The target is bacterial V-type ATP synthase subunit F: MARLIVITDPDTALGFRLAGVEATEVTDRGEAAERLIALLRAREAGIVIYNEEYLSAVPERNRTAMEESLTPIFFAIPVARAAPLGAPREEYLARLLRRAIGYQLKIKR

The starting nanobody, numbered sequentially along its chain: QVQLVESGGGLVRTGGSLRLSCAASGSNFNLLRFKWYRQAPGLQREWIATIGRLAKNKYASSVEGRFTGSRENEETVYLYLNNLEPEDTAVYYCEVYDKLLKESYWGQGTQVTVSS

Modelled complex:
């Protein structure tokens, strides 16, 4: 079965939880990178949603492997550029969640 | 499902520049890997650039240093063609791969013609 794993900052994690999706909060980028690499190597999750800021701590080789991975599929939460008051980032997160749930329900056939 | 539209081609003199664009619609933006290809008359299609979201862009040696790709947003990528030479004359294609659907999509292509 495809699992959905969310690893992100506290505020974003709250948004996922309010939508009924479990989310793991990670504030240290090094720890986040280690978790992402472990998920890449375990190849057990279906979808991993993560905070884009964590990529700065992920070596280029691993970022390339993440981009090419089909199990899990890594979904970045983009850094909010100019969205302090519920602007595009929140709308983007809602759209991202809907796509991830849709994928879990379909199980690519 | 995903529909692609390339644009920005045209006729330009040697040494000139063009900006090509590839716009995808109906897609899961985070899951799209964009690639640029070109095909000159009578030749096989040639990969020239991969526009990464997670990894850095990659380029074929034939265009590295002259062509630069960028991502405008989740649905649109660009390919900047600089210092164009007659050998760059070709139809340029954008290809995108949707990882959830495991499907590739191609646009119709945009013609680039470089005159002496």
């Amino acid at each position: 079965m495809a699992r959905l794993i969310v690893i992100t900052d506290p505020d974003t994690a709250l948004g996922f939880r309010l939508a009924g999706v479990e989310a793991t909060e990670v504030t240290d980028r090094g720890e986040a990178a280690e978790r992402l690499i472990a998920l890449l190597r375990a190849r057990e999750a279906g979808i991993v949603i993560y905070n884009e800021e964590y990529l700065s701590a992920v070596p280029e080789r691993n970022r390339t492997a993440m981009e090419e991975s089909l199990t899990p599929i890594f979904f970045a939460i983009p850094v909010a550029r100019a969205a302090p008051l519920g602007a595009p980032r929140e709308e983007y997160l809602a759209r991202l969640l809907r796509r991830a749930i849709g994928y879990q329900l379909k199980i690519k056939r | 499902q995903v529909q692609l539209v390339e644009s920005g081609g045209g006729l330009v003199r040697t040494g000139g520049s063009l900006r090509l664009s590839c716009a995808a619609s109906g897609s899961n933006f985070n899951l799209l890997r964009f690639k640029w290809y070109r095909q000159a008359p009578g030749l096989q299609r040639e990969w020239i650039a991969t526009i990464g979201r997670l990894a850095k862009n990659k380029y074929a040696s034939s265009v590295e240093g002259r062509f630069t790709g960028s991502r405008e947003n989740e649905e649109t990528v660009y390919l900047y063609l600089n210092n164009l030479e007659p050998e760059d004359t070709a139809v340029y294609y954008c290809e995108v791969y949707d990882k959830l659907l495991k499907e590739s999509y191609w646009g119709q292509g945009t013609q680039v013609t470089v005159s002496s």

All structures and effects described here are computational predictions for the binding interface, not measurements.

## Design 1: position 33

Mutating R to I at position 33, in CDR1, leaves predicted binding essentially unchanged. Both side chains only graze target E67, so the arginine's charge appears to contribute little in this pose. The starting sequence remains the template.

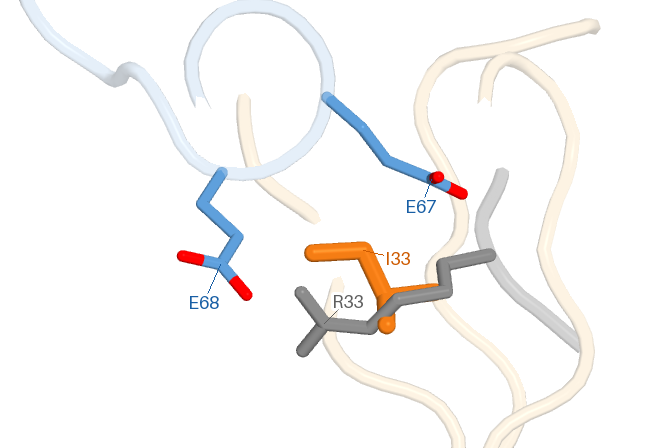
R to I at position 33 near target E67 and E68, with the old side chain gray, the new one orange and target residues blue. In every panel, a dashed line is a polar contact in that particular model; the description keeps to bonds found in a majority of the models.

## Design 2: positions 29 and 100

Combining F to N at position 29 (CDR1) with L to I at position 100 (CDR3) weakens the modelled interaction. In the template, F29 brushes target R99, while L100 rests against target I73 and Y103. The mutant cannot be placed reliably, and the two effects cannot be separated. Neither mutation is kept.

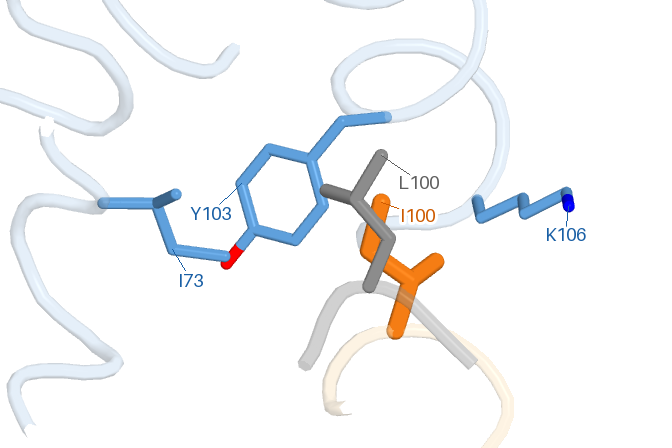
L to I at position 100, with target I73, Y103 and K106.

## Design 3: position 101

L to I at position 101, in CDR3, is predicted to be harmless. The leucine has no stable contact, and the isoleucine just reaches target R99. Binder D98 gains a salt bridge to that arginine and L100 leans against it, but without net benefit, so the template stands.

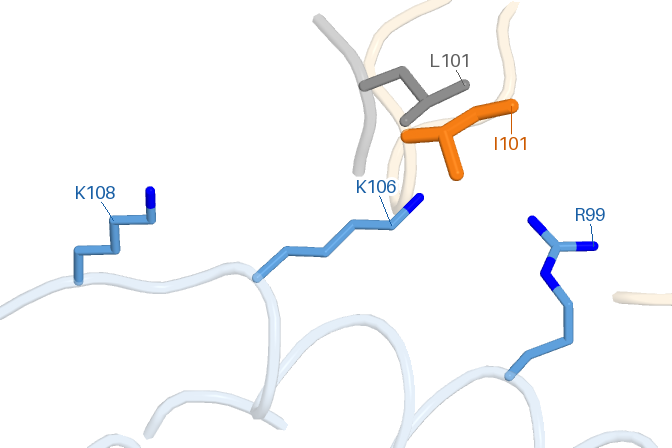
L to I at position 101, with target R99, K106 and K108.

## Design 4: position 100

With L to Y at position 100, the design is a poorer predicted binder and is dropped. The leucine's fit against target I73 and Y103 gives way to an uncertain pose. A larger ring with a polar tip may not suit this hydrophobic patch.

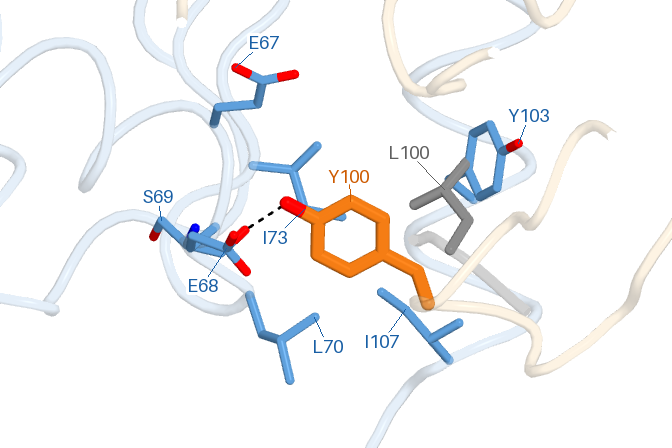
L to Y at position 100, with target residues including L70, I73 and Y103.

## Design 5: position 56

K to R at position 56, in CDR2, makes little difference to predicted binding and is not adopted. K56 hydrogen-bonds to target E60 through its backbone, which arginine could also do. The mutant's pose is unreliable, however, so the bond's survival is uncertain.

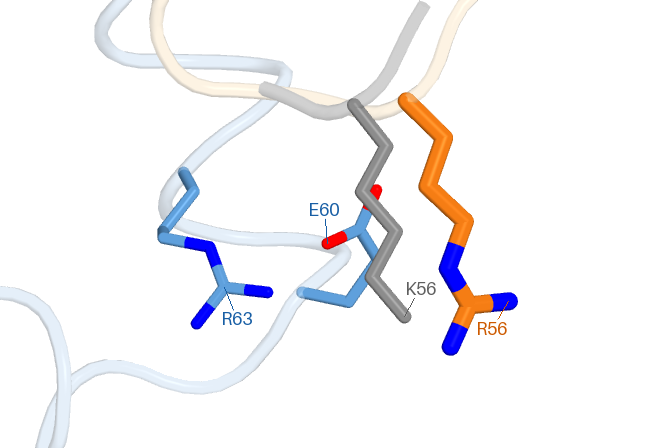
K to R at position 56, with target E60 and R63.

## Design 6: position 100

L to S at position 100 is expected to reduce affinity and is discarded. No dependable pose emerges, but a small, polar serine probably cannot cover target I73 and Y103 as leucine does. With tyrosine also unfavorable, the site seems sensitive to both size and polarity.

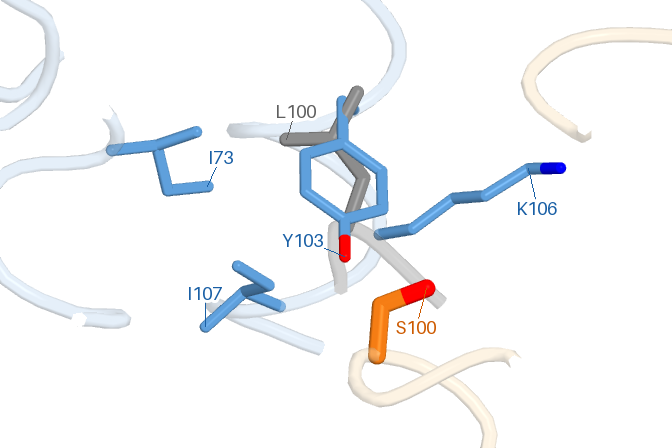
L to S at position 100, with target I73, Y103, K106 and I107.

## Design 7: positions 30 and 101

N to R at position 30 (CDR1), together with L to Y at position 101, leaves the modelled interaction about as strong as before. N30 lies against target F75 and A76 and hydrogen-bonds to target Y92 and the A76 backbone. R30 retains only the F75 contact, and Y101, like the leucine, finds no lasting partner. The pose shifts and binder R53 loses its salt bridge to target E52. The contacts do not explain why these losses cost so little. The template is unchanged.

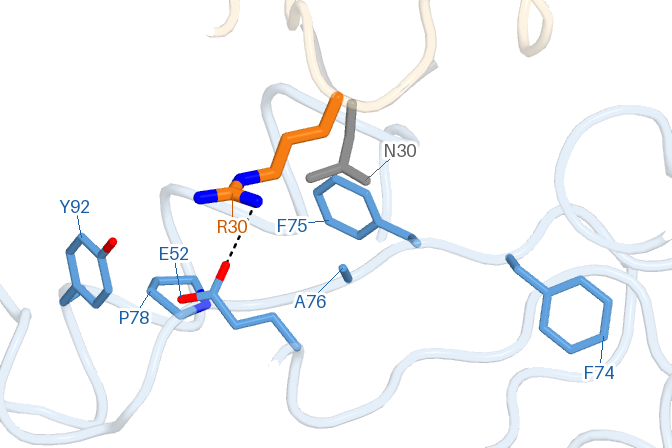
N to R at position 30, with target residues including F75, A76 and Y92.

## Design 8: position 30

Predicted binding is also unchanged by N to G at position 30. Glycine gives up the asparagine's hydrogen bonds and only skims target F75 and Y92. Meanwhile, binder F29 settles against Y92 and binder D98 pairs with target R99, which may compensate. The mutation is not kept.

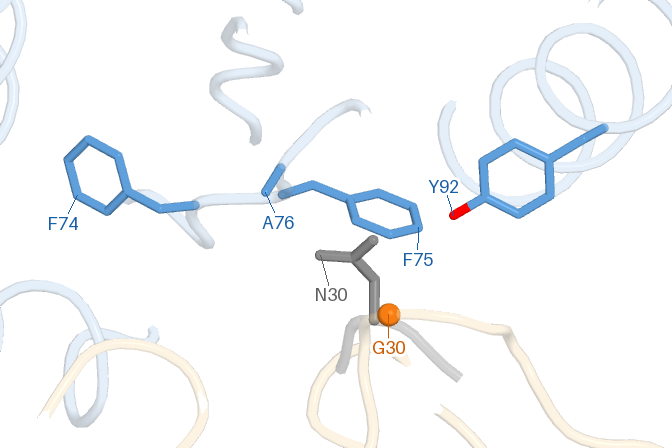
N to G at position 30, with target F74, F75, A76 and Y92.

## Design 9: position 56

K to G at position 56 is predicted to be neutral, so the template stays. Tolerance of both glycine and arginine fits a residue that meets target E60 through its backbone, although this pose is too uncertain to confirm it.

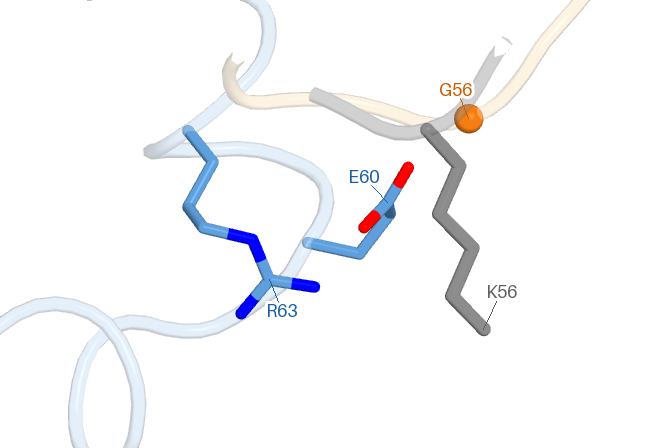
K to G at position 56, with target E60 and R63.

## Design 10: position 54

With L to F at position 54, in CDR2, the modelled interaction gets stronger. The leucine touches target L55, M66 and E67, with backbone hydrogen bonds to R63 and E67. Phenylalanine keeps the L55 contact and the E67 bond, and its ring reaches target E52 and A76, probably filling this partly hydrophobic site more completely. Binder D98 also gains a salt bridge to target R99, which L100 now contacts. This design becomes the template.

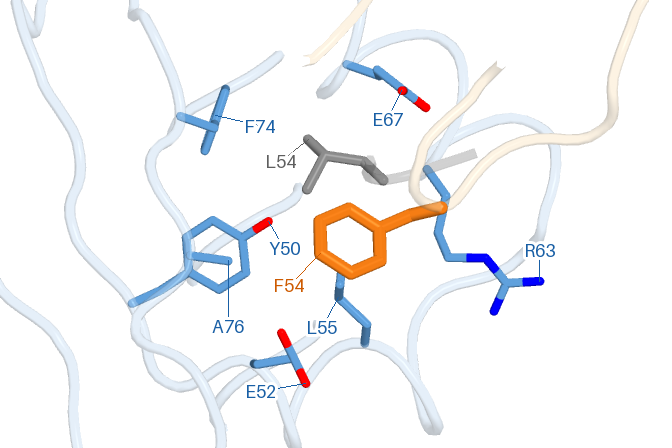
L to F at position 54, with target residues including E52, L55, E67 and A76.

## Design 11: position 29

F to L at position 29 has no appreciable effect on predicted affinity and is not retained. Leucine preserves the contacts with target R95 and R99, adding one with Y92 and a backbone hydrogen bond to R99. An aromatic ring therefore seems unnecessary here.

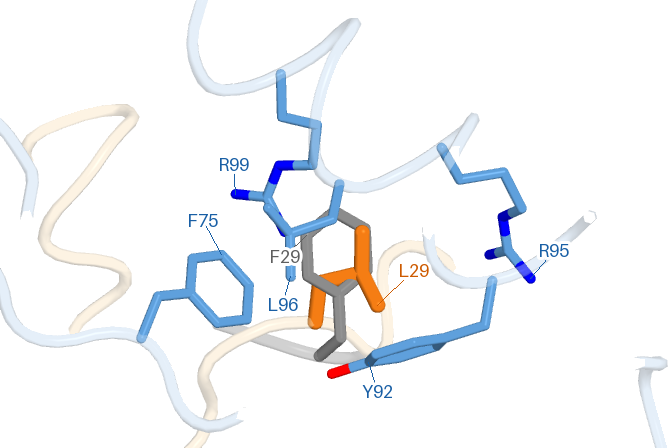
F to L at position 29, with target residues including Y92, R95 and R99.

## Design 12: position 58

Predicted binding is improved by K to Q at position 58, in CDR2. The lysine's salt bridge to target E68 disappears, and glutamine only brushes T64 and E68. Elsewhere, binder R33 forms a salt bridge to target E67 and binder F29 meets target F75. The benefit may come from these indirect gains, since an exposed salt bridge often contributes little. The new template carries F54 and Q58.

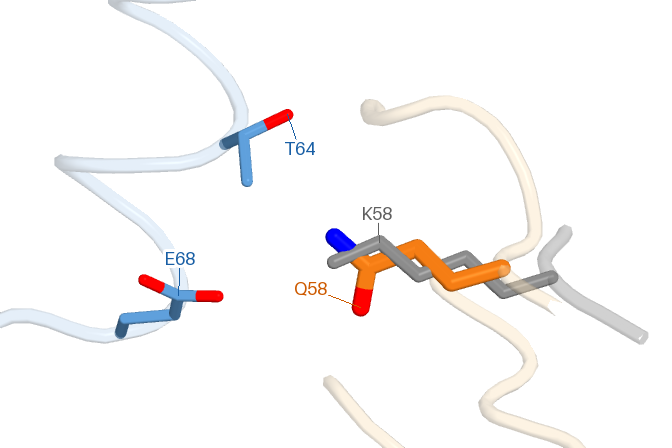
K to Q at position 58, with target T64 and E68.

## Design 13: position 100

On this template, L to Y at position 100 is predicted to be very harmful. L100 now nestles against target F75, R99 and Y103, whereas the tyrosine variant again lacks a reliable pose. The site may have no room for the ring and its hydroxyl, and leucine stays.

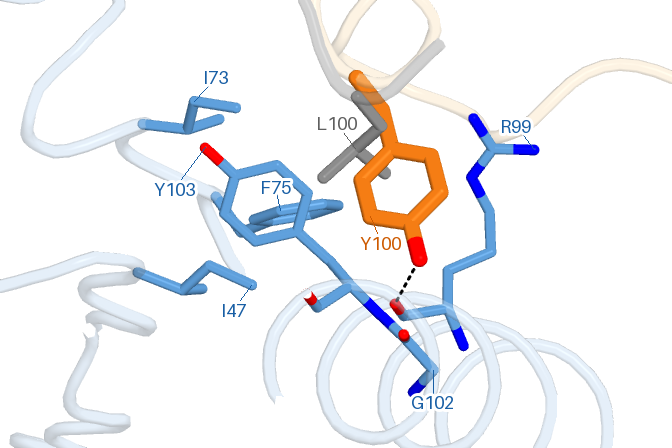
L to Y at position 100, with target residues including I73, F75, R99 and Y103.

## Design 14: position 54

F to V at position 54 reduces predicted binding. Valine keeps the backbone hydrogen bonds to target R63 and E67 and touches L55 and E67, but falls short of E52 and A76. Binder L32 and R33 lose their hold on E67, salt bridge included, although L31 gains a contact with target F75. As with leucine, a smaller side chain appears to underfill the site, so F54 is retained.

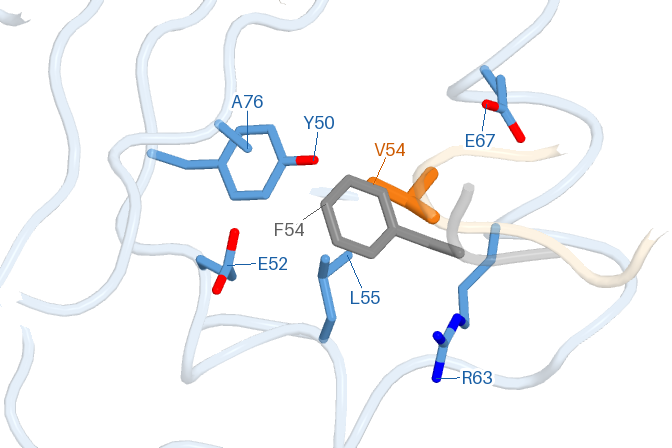
F to V at position 54, with target residues including E52, L55, E67 and A76.

## Design 15: position 56

Repeating K to R at position 56 on the current template leaves expected affinity much the same. Both residues lie against target E60 and hydrogen-bond to it through the backbone, consistent with side-chain identity mattering little. The lysine stays.

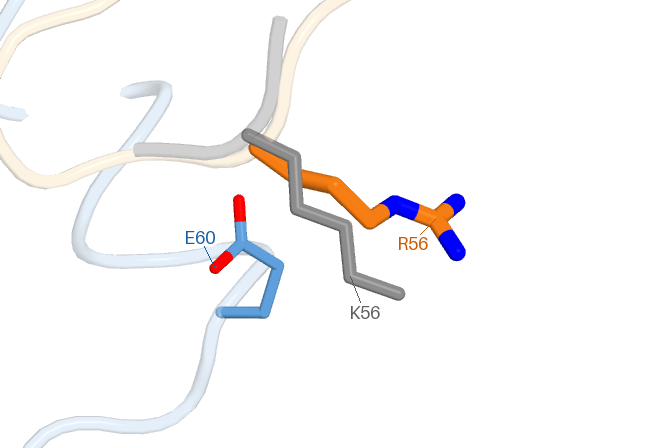
K to R at position 56, with target E60.

## Design 16: position 30

N to F at position 30 gives a poorer predicted binder and is set aside. The ring extends the asparagine's contact with target F75 to A76 and Y92, but neighboring binder F29 loses its contacts with target F75, L96 and R99. A rigid ring here may gain surface at its neighbor's expense.

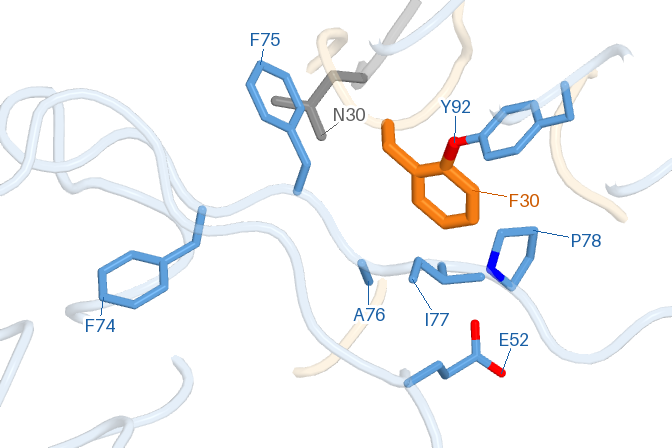
N to F at position 30, with target residues including F75, A76 and Y92.

## Design 17: position 102

The modelled interaction gets much weaker with K to V at position 102, in CDR3, and the mutation is dropped. K102 only grazes target Y103 and the mutant has no trustworthy pose, so the contacts do not explain the loss. A branched valine might alter the loop's shape.

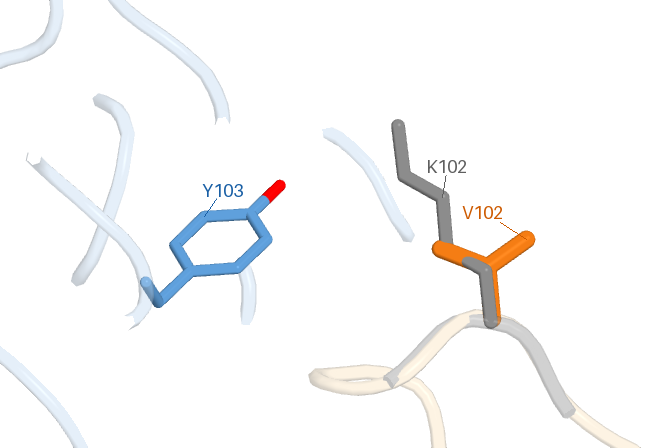
K to V at position 102, with target Y103.

## Design 18: positions 52 and 97

G to F at position 52 (CDR2), combined with Y to L at position 97 (CDR3), is expected to enhance affinity. Where glycine hardly reaches target E67, the ring lies across T64, E67 and E68, whose side-chain carbons offer it a surface. L97 sits against hydrophobic target L70, which the tyrosine only brushed. The pose shifts: binder N28 and L31 meet target F75, L31 also reaches Y103, and binder F29 leaves F75, Y92 and L96. Both mutations are kept, though neither can be credited alone.

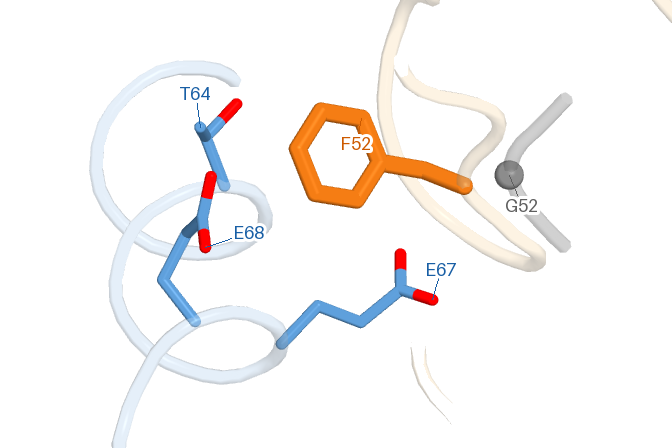
G to F at position 52, with target T64, E67 and E68.

## The final design

The best design carries F52, F54, Q58 and L97. It is a far better predicted binder than the starting nanobody, with a moderately confident interface.

Its sequence: QVQLVESGGGLVRTGGSLRLSCAASGSNFNLLRFKWYRQAPGLQREWIATIFRFAKNQYASSVEGRFTGSRENEETVYLYLNNLEPEDTAVYYCEVLDKLLKESYWGQGTQVTVSS

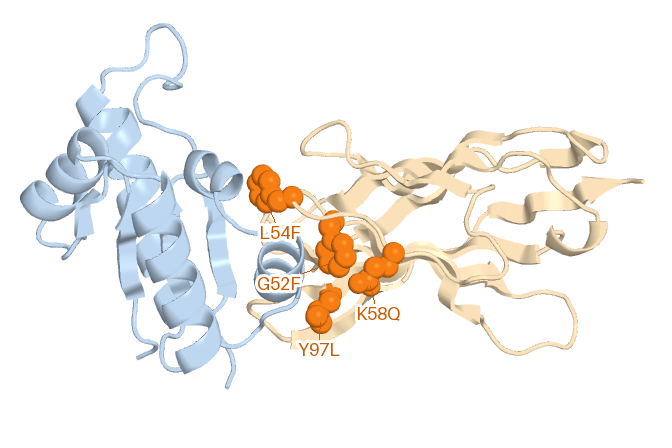
The final complex, with the target pale blue, the binder pale orange and side chains that differ from the start as orange spheres.

## What the target favors

The predictions favor a CDR2 that combines aromatic bulk with backbone hydrogen bonds. Binder position 54 does best with phenylalanine, against target L55 and A76, and F52 covers target T64, E67 and E68. The backbone of binder residues 53 to 56 bonds to target E60, R63 and E67, while binder R53 pairs with target E52. Neutral glutamine is preferred to lysine at position 58, despite the acidic surface nearby.

CDR3 supplies nonpolar contacts, with L97 and K99 against target L70, and L100 against target Y103 and I107. Binder K102 hydrogen-bonds to the backbone of target K108, and binder E103 forms a salt bridge with that residue. In CDR1, N28, N30 and L31 gather around target F75.

Binder positions 33, 56 and 101 tolerate the substitutions tried, without predicted gain. The predictions argue against tyrosine or serine at 100, valine at 54 or 102, phenylalanine at 30, and the pairing of N29 with I100.